User: How does a binder grip a site where charged side chains, many of them positive, surround hydrophobic residues and exposed backbone? The target is a YbaK/aminoacyl-tRNA synthetase-associated domain-containing protein from Actinomycetota, and the design is a 65-residue minibinder.

Target: MATEDLTRALDEAGAAYELLTHAHTESALAEAQALGLSADDVAKTLIVKIAEGYLRAVVLASCRLDERKVRDVTGGSKKDIHLAAEDDLRRDYPDFELGAVPPVGGSRRDAVIVDSRVNARESVVLEAGSHDQSVRIATADLVRAAGAEVADICRED

Starting binder: MSLRERFKGKTAVEVLQIAKEEKLYKHADEVIKIMMEIYKENGFAYSQEADEILDQADRFFEDNQ

The predicted pose of the binder on its target:
């Protein structure tokens, strides 16, 4: 169900992917550990609240989003830009398990920004809408399928 | 008693709540580090929940500097 929303979107975009099933995980670090991967091999999708809804920011698991850089990419809105809180996610992303929102798919059409560090990798693993499934995808296919903008949006260090 | 000893056994959200209530403005770096350690210990590091709460903490301390 939740993973099908992601795979449907990837299939419609003609993107190849590998579906990975693993033990239940609650974070990108746990996901990497469950798959025998480094945190540098795993991306996370962060939902950012903006003036007119949300955007999906795809960053490496080990990085924290820099909200100021996101603001610069989106044009410097008067409204605060910040990570969506748990209540926002429960309300507006009911298609997916909490904390497992994928970069594409579901009932919302959000703008997507892929961090330059993610784009620099040939492929990444990312959460697929549930805590026990992930997908491996070529970063070029991810960017194309999401219609994503590539930008530097992570904190340094 | 150190902040680390005081916060032993607490969740990261509880640590932030205490820091706000007690106005621990001069301990921002230590509070943030302790919260990150709690998330790492509980397997929630690098999640949106953890990142969002840490961002709230950053904003709280910045607003009260």
């Amino acid at each position: 169900m939740a993973t099908e929303d992601l795979t449907r979107a990837l299939d419609e975009a003609g993107a190849a992917y590998e579906l990975l099933t693993h033990a239940h995980t609650e974070s990108a670090l746990a996901e990497a550990q469950a798959l025998g991967l480094s945190a540098d091999d795993v991306a996370k999708t962060l939902i950012v609240k903006i003036a007119e809804g949300y955007l999906r920011a795809v960053v490496l698991a080990s990085c924290r989003l820099d909200e100021r850089k996101v603001r610069d990419v989106t044009g410097g809105s008067k409204k605060d830009i910040h990570l969506a809180a748990e209540d926002d996610l429960r309300r507006d992303y009911p298609d997916f398990e909490l904390g497992a929102v994928p970069p594409v798919g579901g009932s919302r059409r959000d703008a997507v920004i892929v961090d330059s560090r993610v784009n620099a990798r040939e492929s990444v693993v990312l959460e697929a809408g549930s805590h026990d499934q992930s997908v491996r995808i070529a970063t070029a296919d991810l960017v194309r399928a999401a219609g994503a903008e590539v930008a530097d949006i992570c904190r340094e260090d | 008693m150190s902040l680390r000893e005081r916060f032993k056994g607490k969740t990261a959200v509880e640590v932030l709540q205490i820091a706000k209530e007690e106005k621990l403005y001069k301990h921002a770096d230590e509070v943030i580090k302790i919260m990150m350690e709690i998330y790492k210990e509980n397997g929630f590091a690098y999640s949106q929940e953890a990142d969002e709460i840490l961002d709230q903490a950053d904003r709280f301390f910045e607003d009260n500097q």

Advisor: It has to pair charges, cover nonpolar surface and satisfy the polar groups it buries. This design presents a loop at residues 43 to 47, followed by its fourth helix. All structures and binding outcomes here are computed predictions, not measurements.

User: What does Q48A/D55K do in that helix?

Advisor: Predicted affinity decreases. Binder Gln48 lies against target Leu46, Ile47 and Leu89 and hydrogen-bonds to the backbone of Ile47 and Ala84, while binder Asp55 pairs with target Arg64 and Arg155. The mutant has no reliable placement. Alanine cannot make those side-chain bonds and lysine may repel the arginines, but their effects cannot be separated.

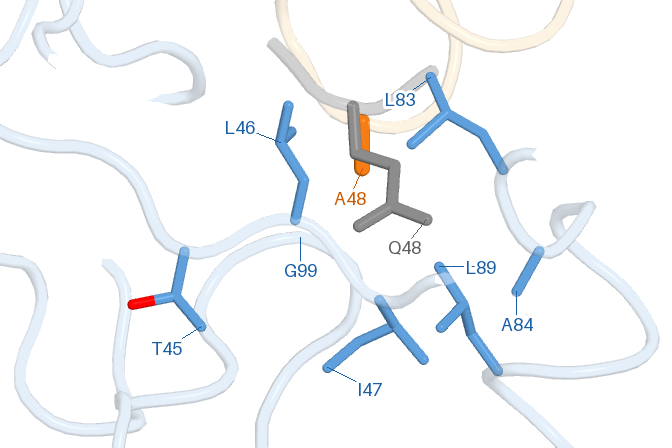
Q48A overlaid on the earlier pose near target Leu46, Ile47 and Ala84, with the old side chain gray, the new orange and target residues blue. In every panel, a dashed line is a polar contact in that particular model; the discussion ignores those that don't recur across predictions.

User: And S47Q, in the loop?

Advisor: It lowers predicted affinity. Binder Ser47 rests against target Ser27, and with glutamine the docking becomes uncertain. The longer side chain may not fit there.

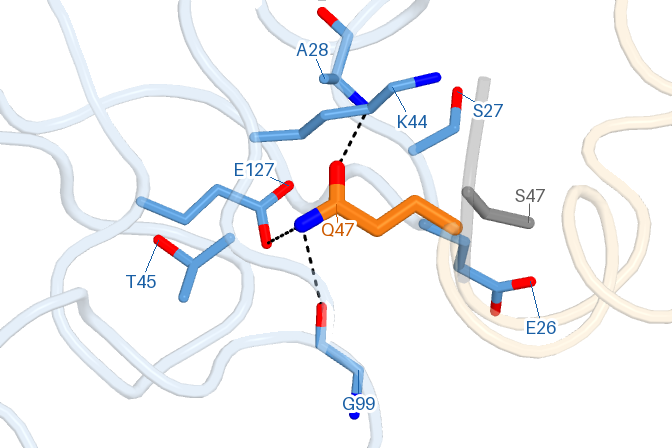
S47Q near target Glu26, Ser27 and Lys44.

User: What about L54E?

Advisor: Predicted affinity falls. Leu54, on the binder's helix, leans on target Arg64. Glutamate could in principle pair with arginine, yet no dependable complex emerges, suggesting that nonpolar contact matters more here.

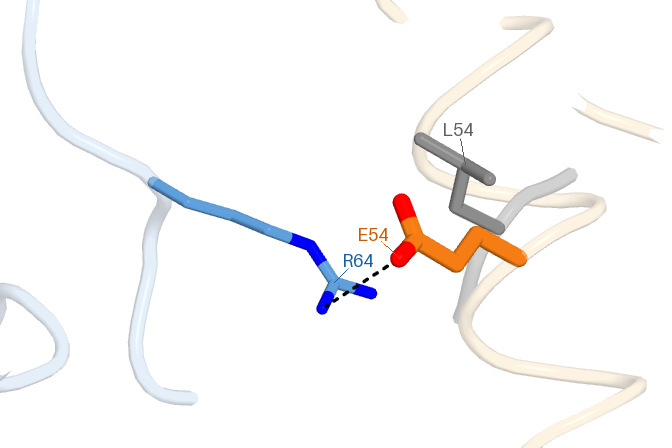
L54E beside target Arg64.

User: How does D51Y fare?

Advisor: The model predicts lower affinity. Tyrosine cannot reproduce the salt bridge from binder Asp51 to Lys44 on a target strand. Where the ring would settle is unclear.

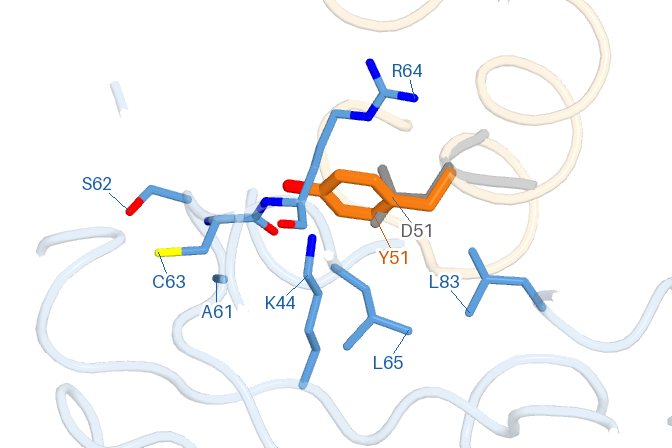
D51Y overlaid on the earlier pose near target Lys44 and Arg64.

User: What happens with D55P?

Advisor: Affinity is predicted to decrease, and the binding geometry is unresolved. The binder gives up an acid facing target Arg64 and Arg155, and proline, lacking a backbone amide hydrogen, may also distort the helix.

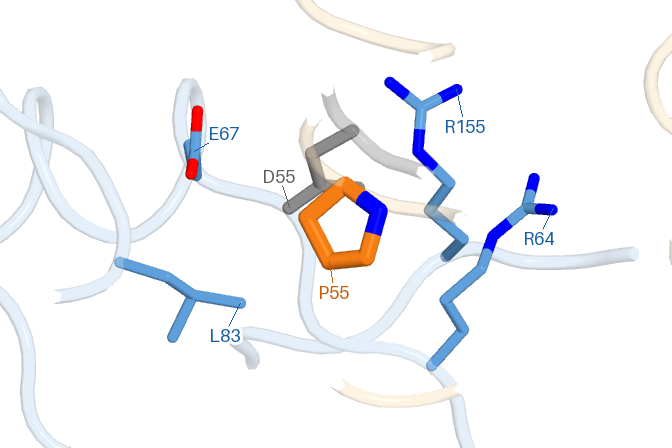
D55P near target Arg64, Glu67 and Arg155.

User: And A45L/D58P?

Advisor: This pair reduces predicted affinity. Originally, binder Ala45 bonds through its backbone to target Ser27, and binder Asp58 bridges to target Arg64 and Arg155. The mutant cannot be placed reliably. Replacing a helical acid with proline is a plausible cause, though neither mutation is tested alone.

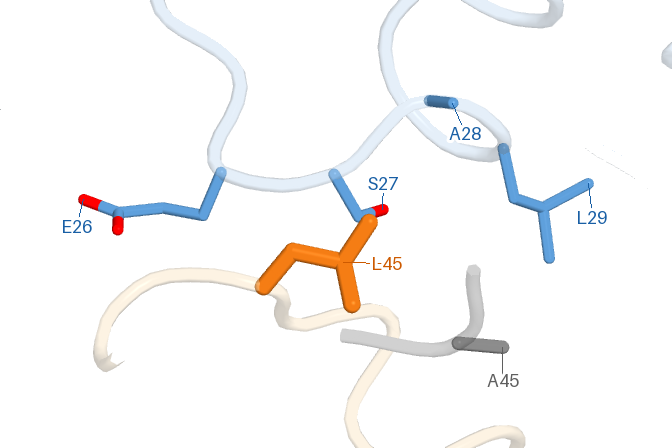
A45L overlaid on the earlier pose near target Ser27 and Leu29.

User: What does E52P/L54F give?

Advisor: A decrease in predicted affinity. Binder Glu52 and Leu54 touch target Leu83 and Arg64 respectively, and their replacements have no trustworthy contacts. Proline may bend the helix, the ring may crowd the arginine, or both.

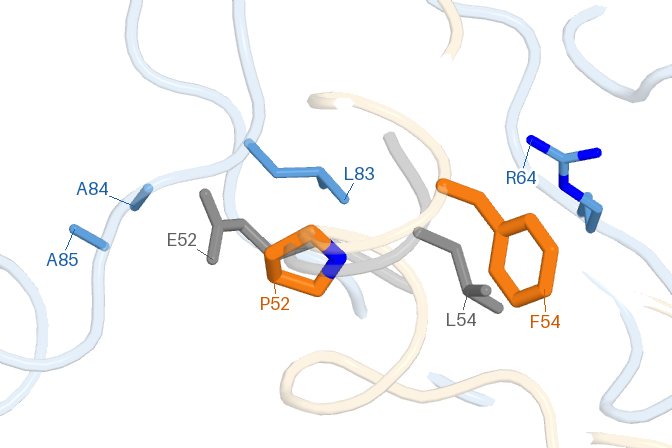
E52P/L54F near target Arg64 and Leu83.

User: How about L54Q/D58A?

Advisor: Predicted affinity drops, with no settled binding mode. Both binder positions originally meet target Arg64, so the pair probably sacrifices nonpolar contact and charge pairing together, along with a bridge to target Arg155.

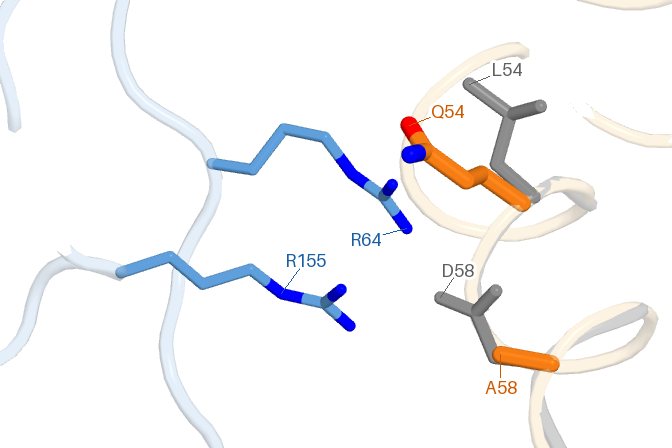
L54Q/D58A overlaid on the earlier pose beside target Arg64 and Arg155.

User: And D51E/R59E?

Advisor: Modelled affinity decreases. Binder Asp51 pairs with target Lys44, and binder Arg59 with target Glu67. The new contacts are uncertain, but a longer acid could misalign the first pair, and charge reversal could make the second repulsive.

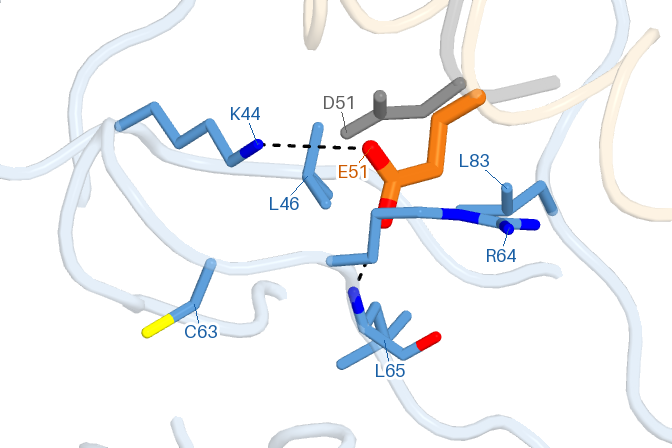
D51E near target Lys44, Arg64 and Leu83.

User: What does D58E do?

Advisor: It decreases predicted affinity despite keeping the charge. No convincing arrangement replaces the bridges from binder Asp58 to target Arg64 and Arg155, which suggests that side-chain length matters.

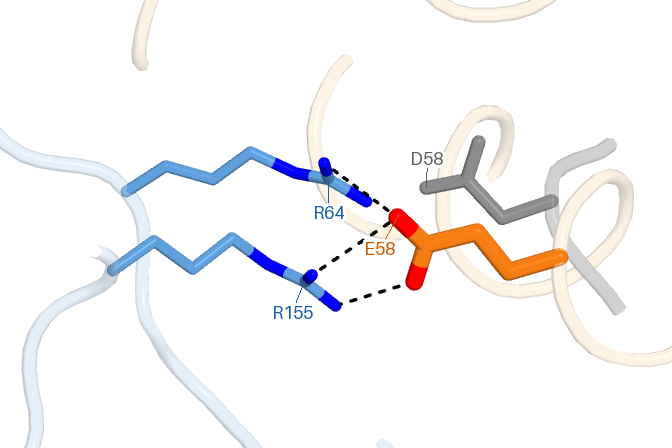
D58E beside target Arg64 and Arg155.

User: And D51A?

Advisor: Predicted affinity goes down, and the docking is ill defined. Alanine removes the bridge to target Lys44 without adding bulk. Taken with tyrosine, this points to a need for the acid itself.

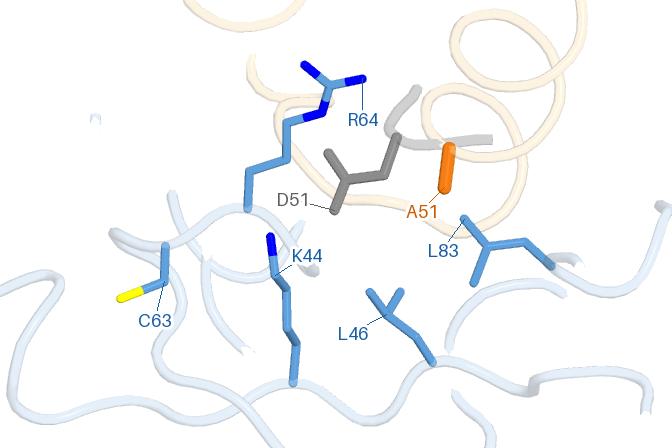
D51A near target Lys44 and Leu46.

User: What about Q48W?

Advisor: The mutant has lower predicted affinity and no clear position on the target. Tryptophan offers more nonpolar surface, but probably cannot match glutamine's hydrogen bonds to the backbone of target Ile47 and Ala84.

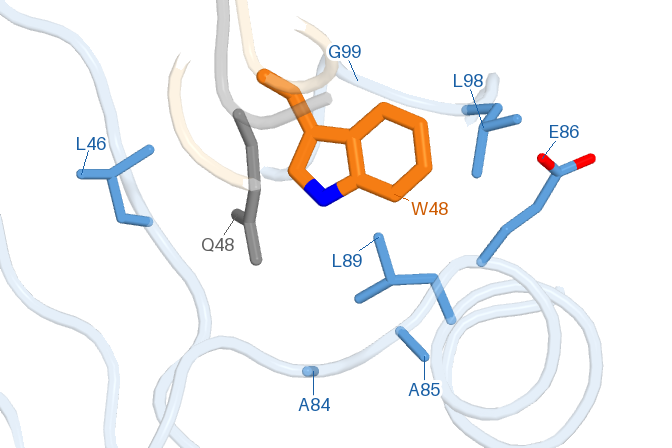
Q48W near target Leu46, Ala84 and Leu89.

User: How does R59Y compare?

Advisor: Predicted affinity decreases relative to the start, still the best design so far. The likely cost is the salt bridge from binder Arg59 to target Glu67. Tyrosine's own contacts cannot be assigned.

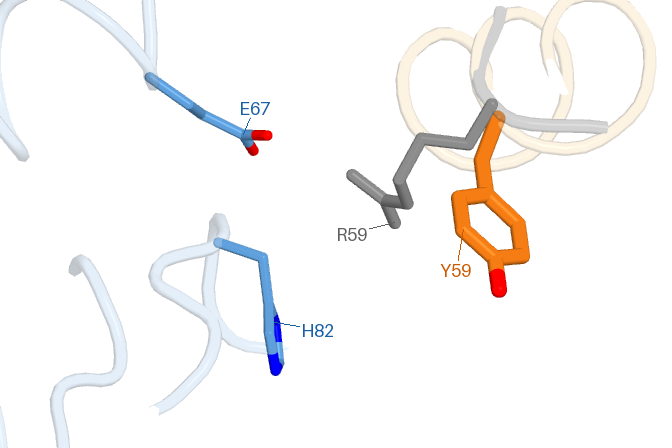
R59Y overlaid on the earlier pose near target Glu67 and His82.

User: What happens with F44I?

Advisor: Predicted affinity increases greatly, making this the best design so far. In the binder's loop, Phe44 lies against target Glu26, whereas Ile44 has no lasting target contact. Binder Tyr46 trades contact with target Ala61 for Arg64, and binder Glu62 gains a salt bridge to target Lys78. Removing the ring may let the binder seat better, but local contacts alone do not explain the gain.

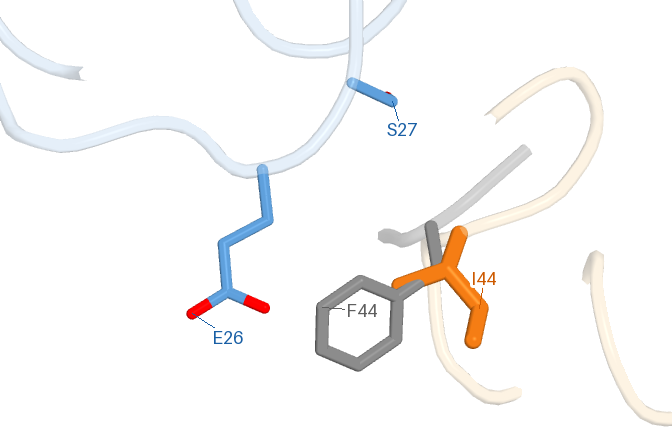
F44I near target Glu26 and Ser27.

User: With F44I carried forward, what does Q48M/D55Q do?

Advisor: Predicted affinity decreases sharply, so the pair is dropped. Binder Met48 only grazes target Glu86, Leu89 and Gly99, without glutamine's bonds to the backbone. Binder Gln55 exchanges the arginine bridges for contact with target Glu67 and Leu83, bonding to the latter's backbone. Elsewhere, binder Tyr46 loses a backbone bond to target Lys44 and binder Glu52 leaves target Leu83 and Ala85, although binder Asp58 and Glu62 gain contact with target Arg155 and Arg68 respectively. Losing Gln48 is a plausible cause, given Q48W, but is not isolated here.

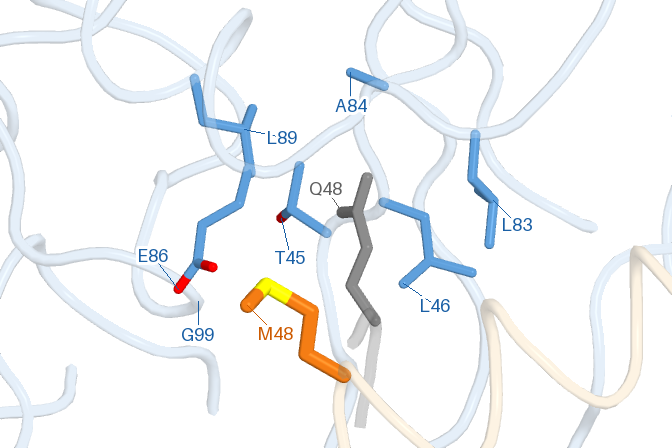
Q48M near target Glu86, Leu89 and Gly99.

User: And E52K on the F44I design?

Advisor: It lowers predicted affinity and is not kept. Binder Lys52 retains glutamate's contacts with target Leu83 and Ala85, adding Ala84 and a bond to the Leu83 backbone, while binder Glu49 meets target Glu86. However, binder Tyr46 shifts from target Arg64 back to Ala61, and the bridge to target Lys78 disappears. Extra positive charge may suit this basic site poorly.

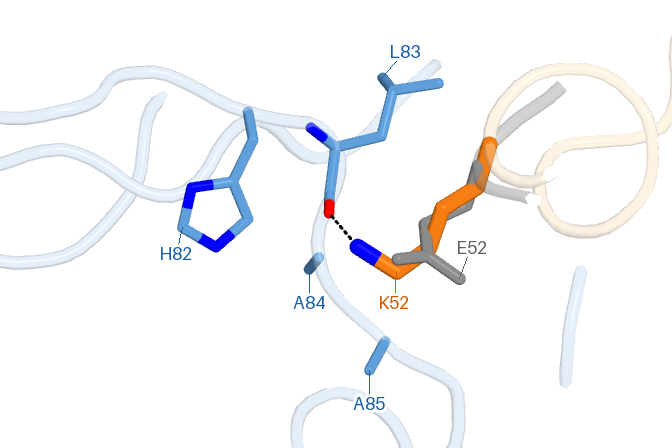
E52K near target Leu83, Ala84 and Ala85.

User: What about Y46G?

Advisor: Affinity is predicted to increase, and Y46G joins F44I in the best design so far. Binder Gly46 keeps the backbone bond to target Lys44 while giving up the ring's contacts with target Leu29, Ser62 and Arg64. No new contact explains the gain, though glycine may relieve strain in the loop.

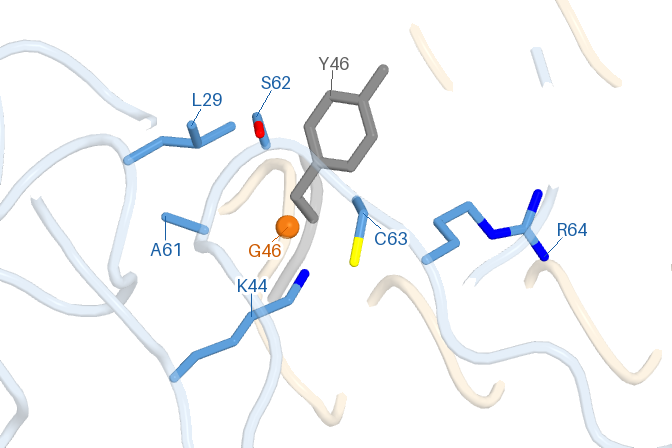
Y46G near target Leu29, Lys44, Ser62 and Arg64.

User: And A45L/D55L on top of those?

Advisor: Predicted affinity increases, and both are kept. Binder Leu45 touches target Leu29, where alanine made a backbone bond to target Ser27. Binder Leu55 gives up the arginine bridges to lie against target Glu67 and Ile81, removing a negative charge close to Glu67. Binder Gln48 now reaches target Leu83, and binder Glu52 hydrogen-bonds to target His82 and the Leu83 backbone while leaving Ala85. Binder Gly46 loses its bond to target Lys44. Added nonpolar contact and reduced repulsion may outweigh the losses, but neither leucine can be credited alone.

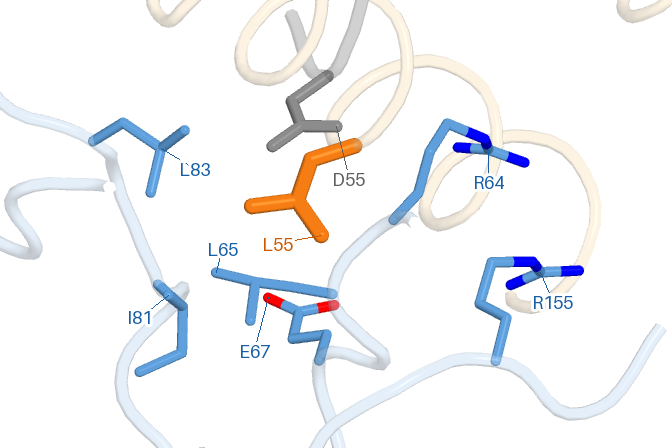
D55L near target Arg64, Glu67 and Ile81.

User: Which design is best overall?

Advisor: F44I/A45L/Y46G/D55L, which has a confidently modelled interface and much higher predicted affinity than the start.

Its sequence: MSLRERFKGKTAVEVLQIAKEEKLYKHADEVIKIMMEIYKENGILGSQEADEILLQADRFFEDNQ

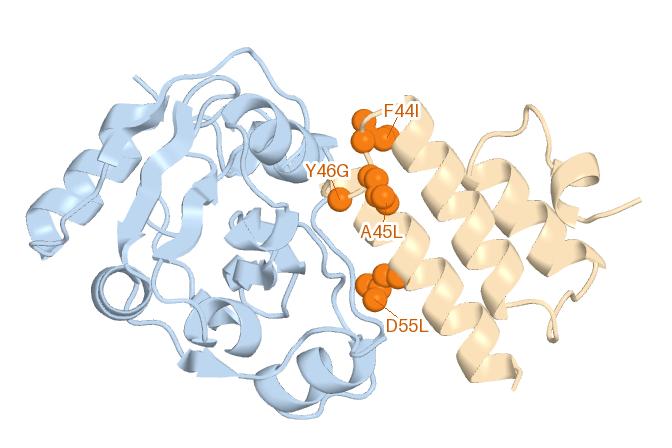
The whole final complex, with the target pale blue, the binder pale orange and side chains that differ from the start as orange spheres.

User: So what does this target want from a binder?

Advisor: The predictions favor an interface carried by the binder's fourth helix. Glutamine at 48 supplies an amide for the backbone of target Ile47 and Ala84, and glutamate at 52 bonds to target His82 and Leu83. Short acids at binder positions 51 and 58 meet target Lys44 and the Arg64 and Arg155 pair, with binder Glu62 also reaching Arg155. Binder Arg59 complements target Glu67 and Asp80, and binder Leu54 covers target Arg64.

They also favor leucines at binder positions 45 and 55, tested together, and isoleucine at 44 and glycine at 46 over aromatic rings. They argue against prolines in the helix, charge reversals along its binding face, replacing Gln48 and enlarging Ser47 to glutamine. Much of that evidence comes from the starting design or from paired mutations, so individual effects may differ in another setting.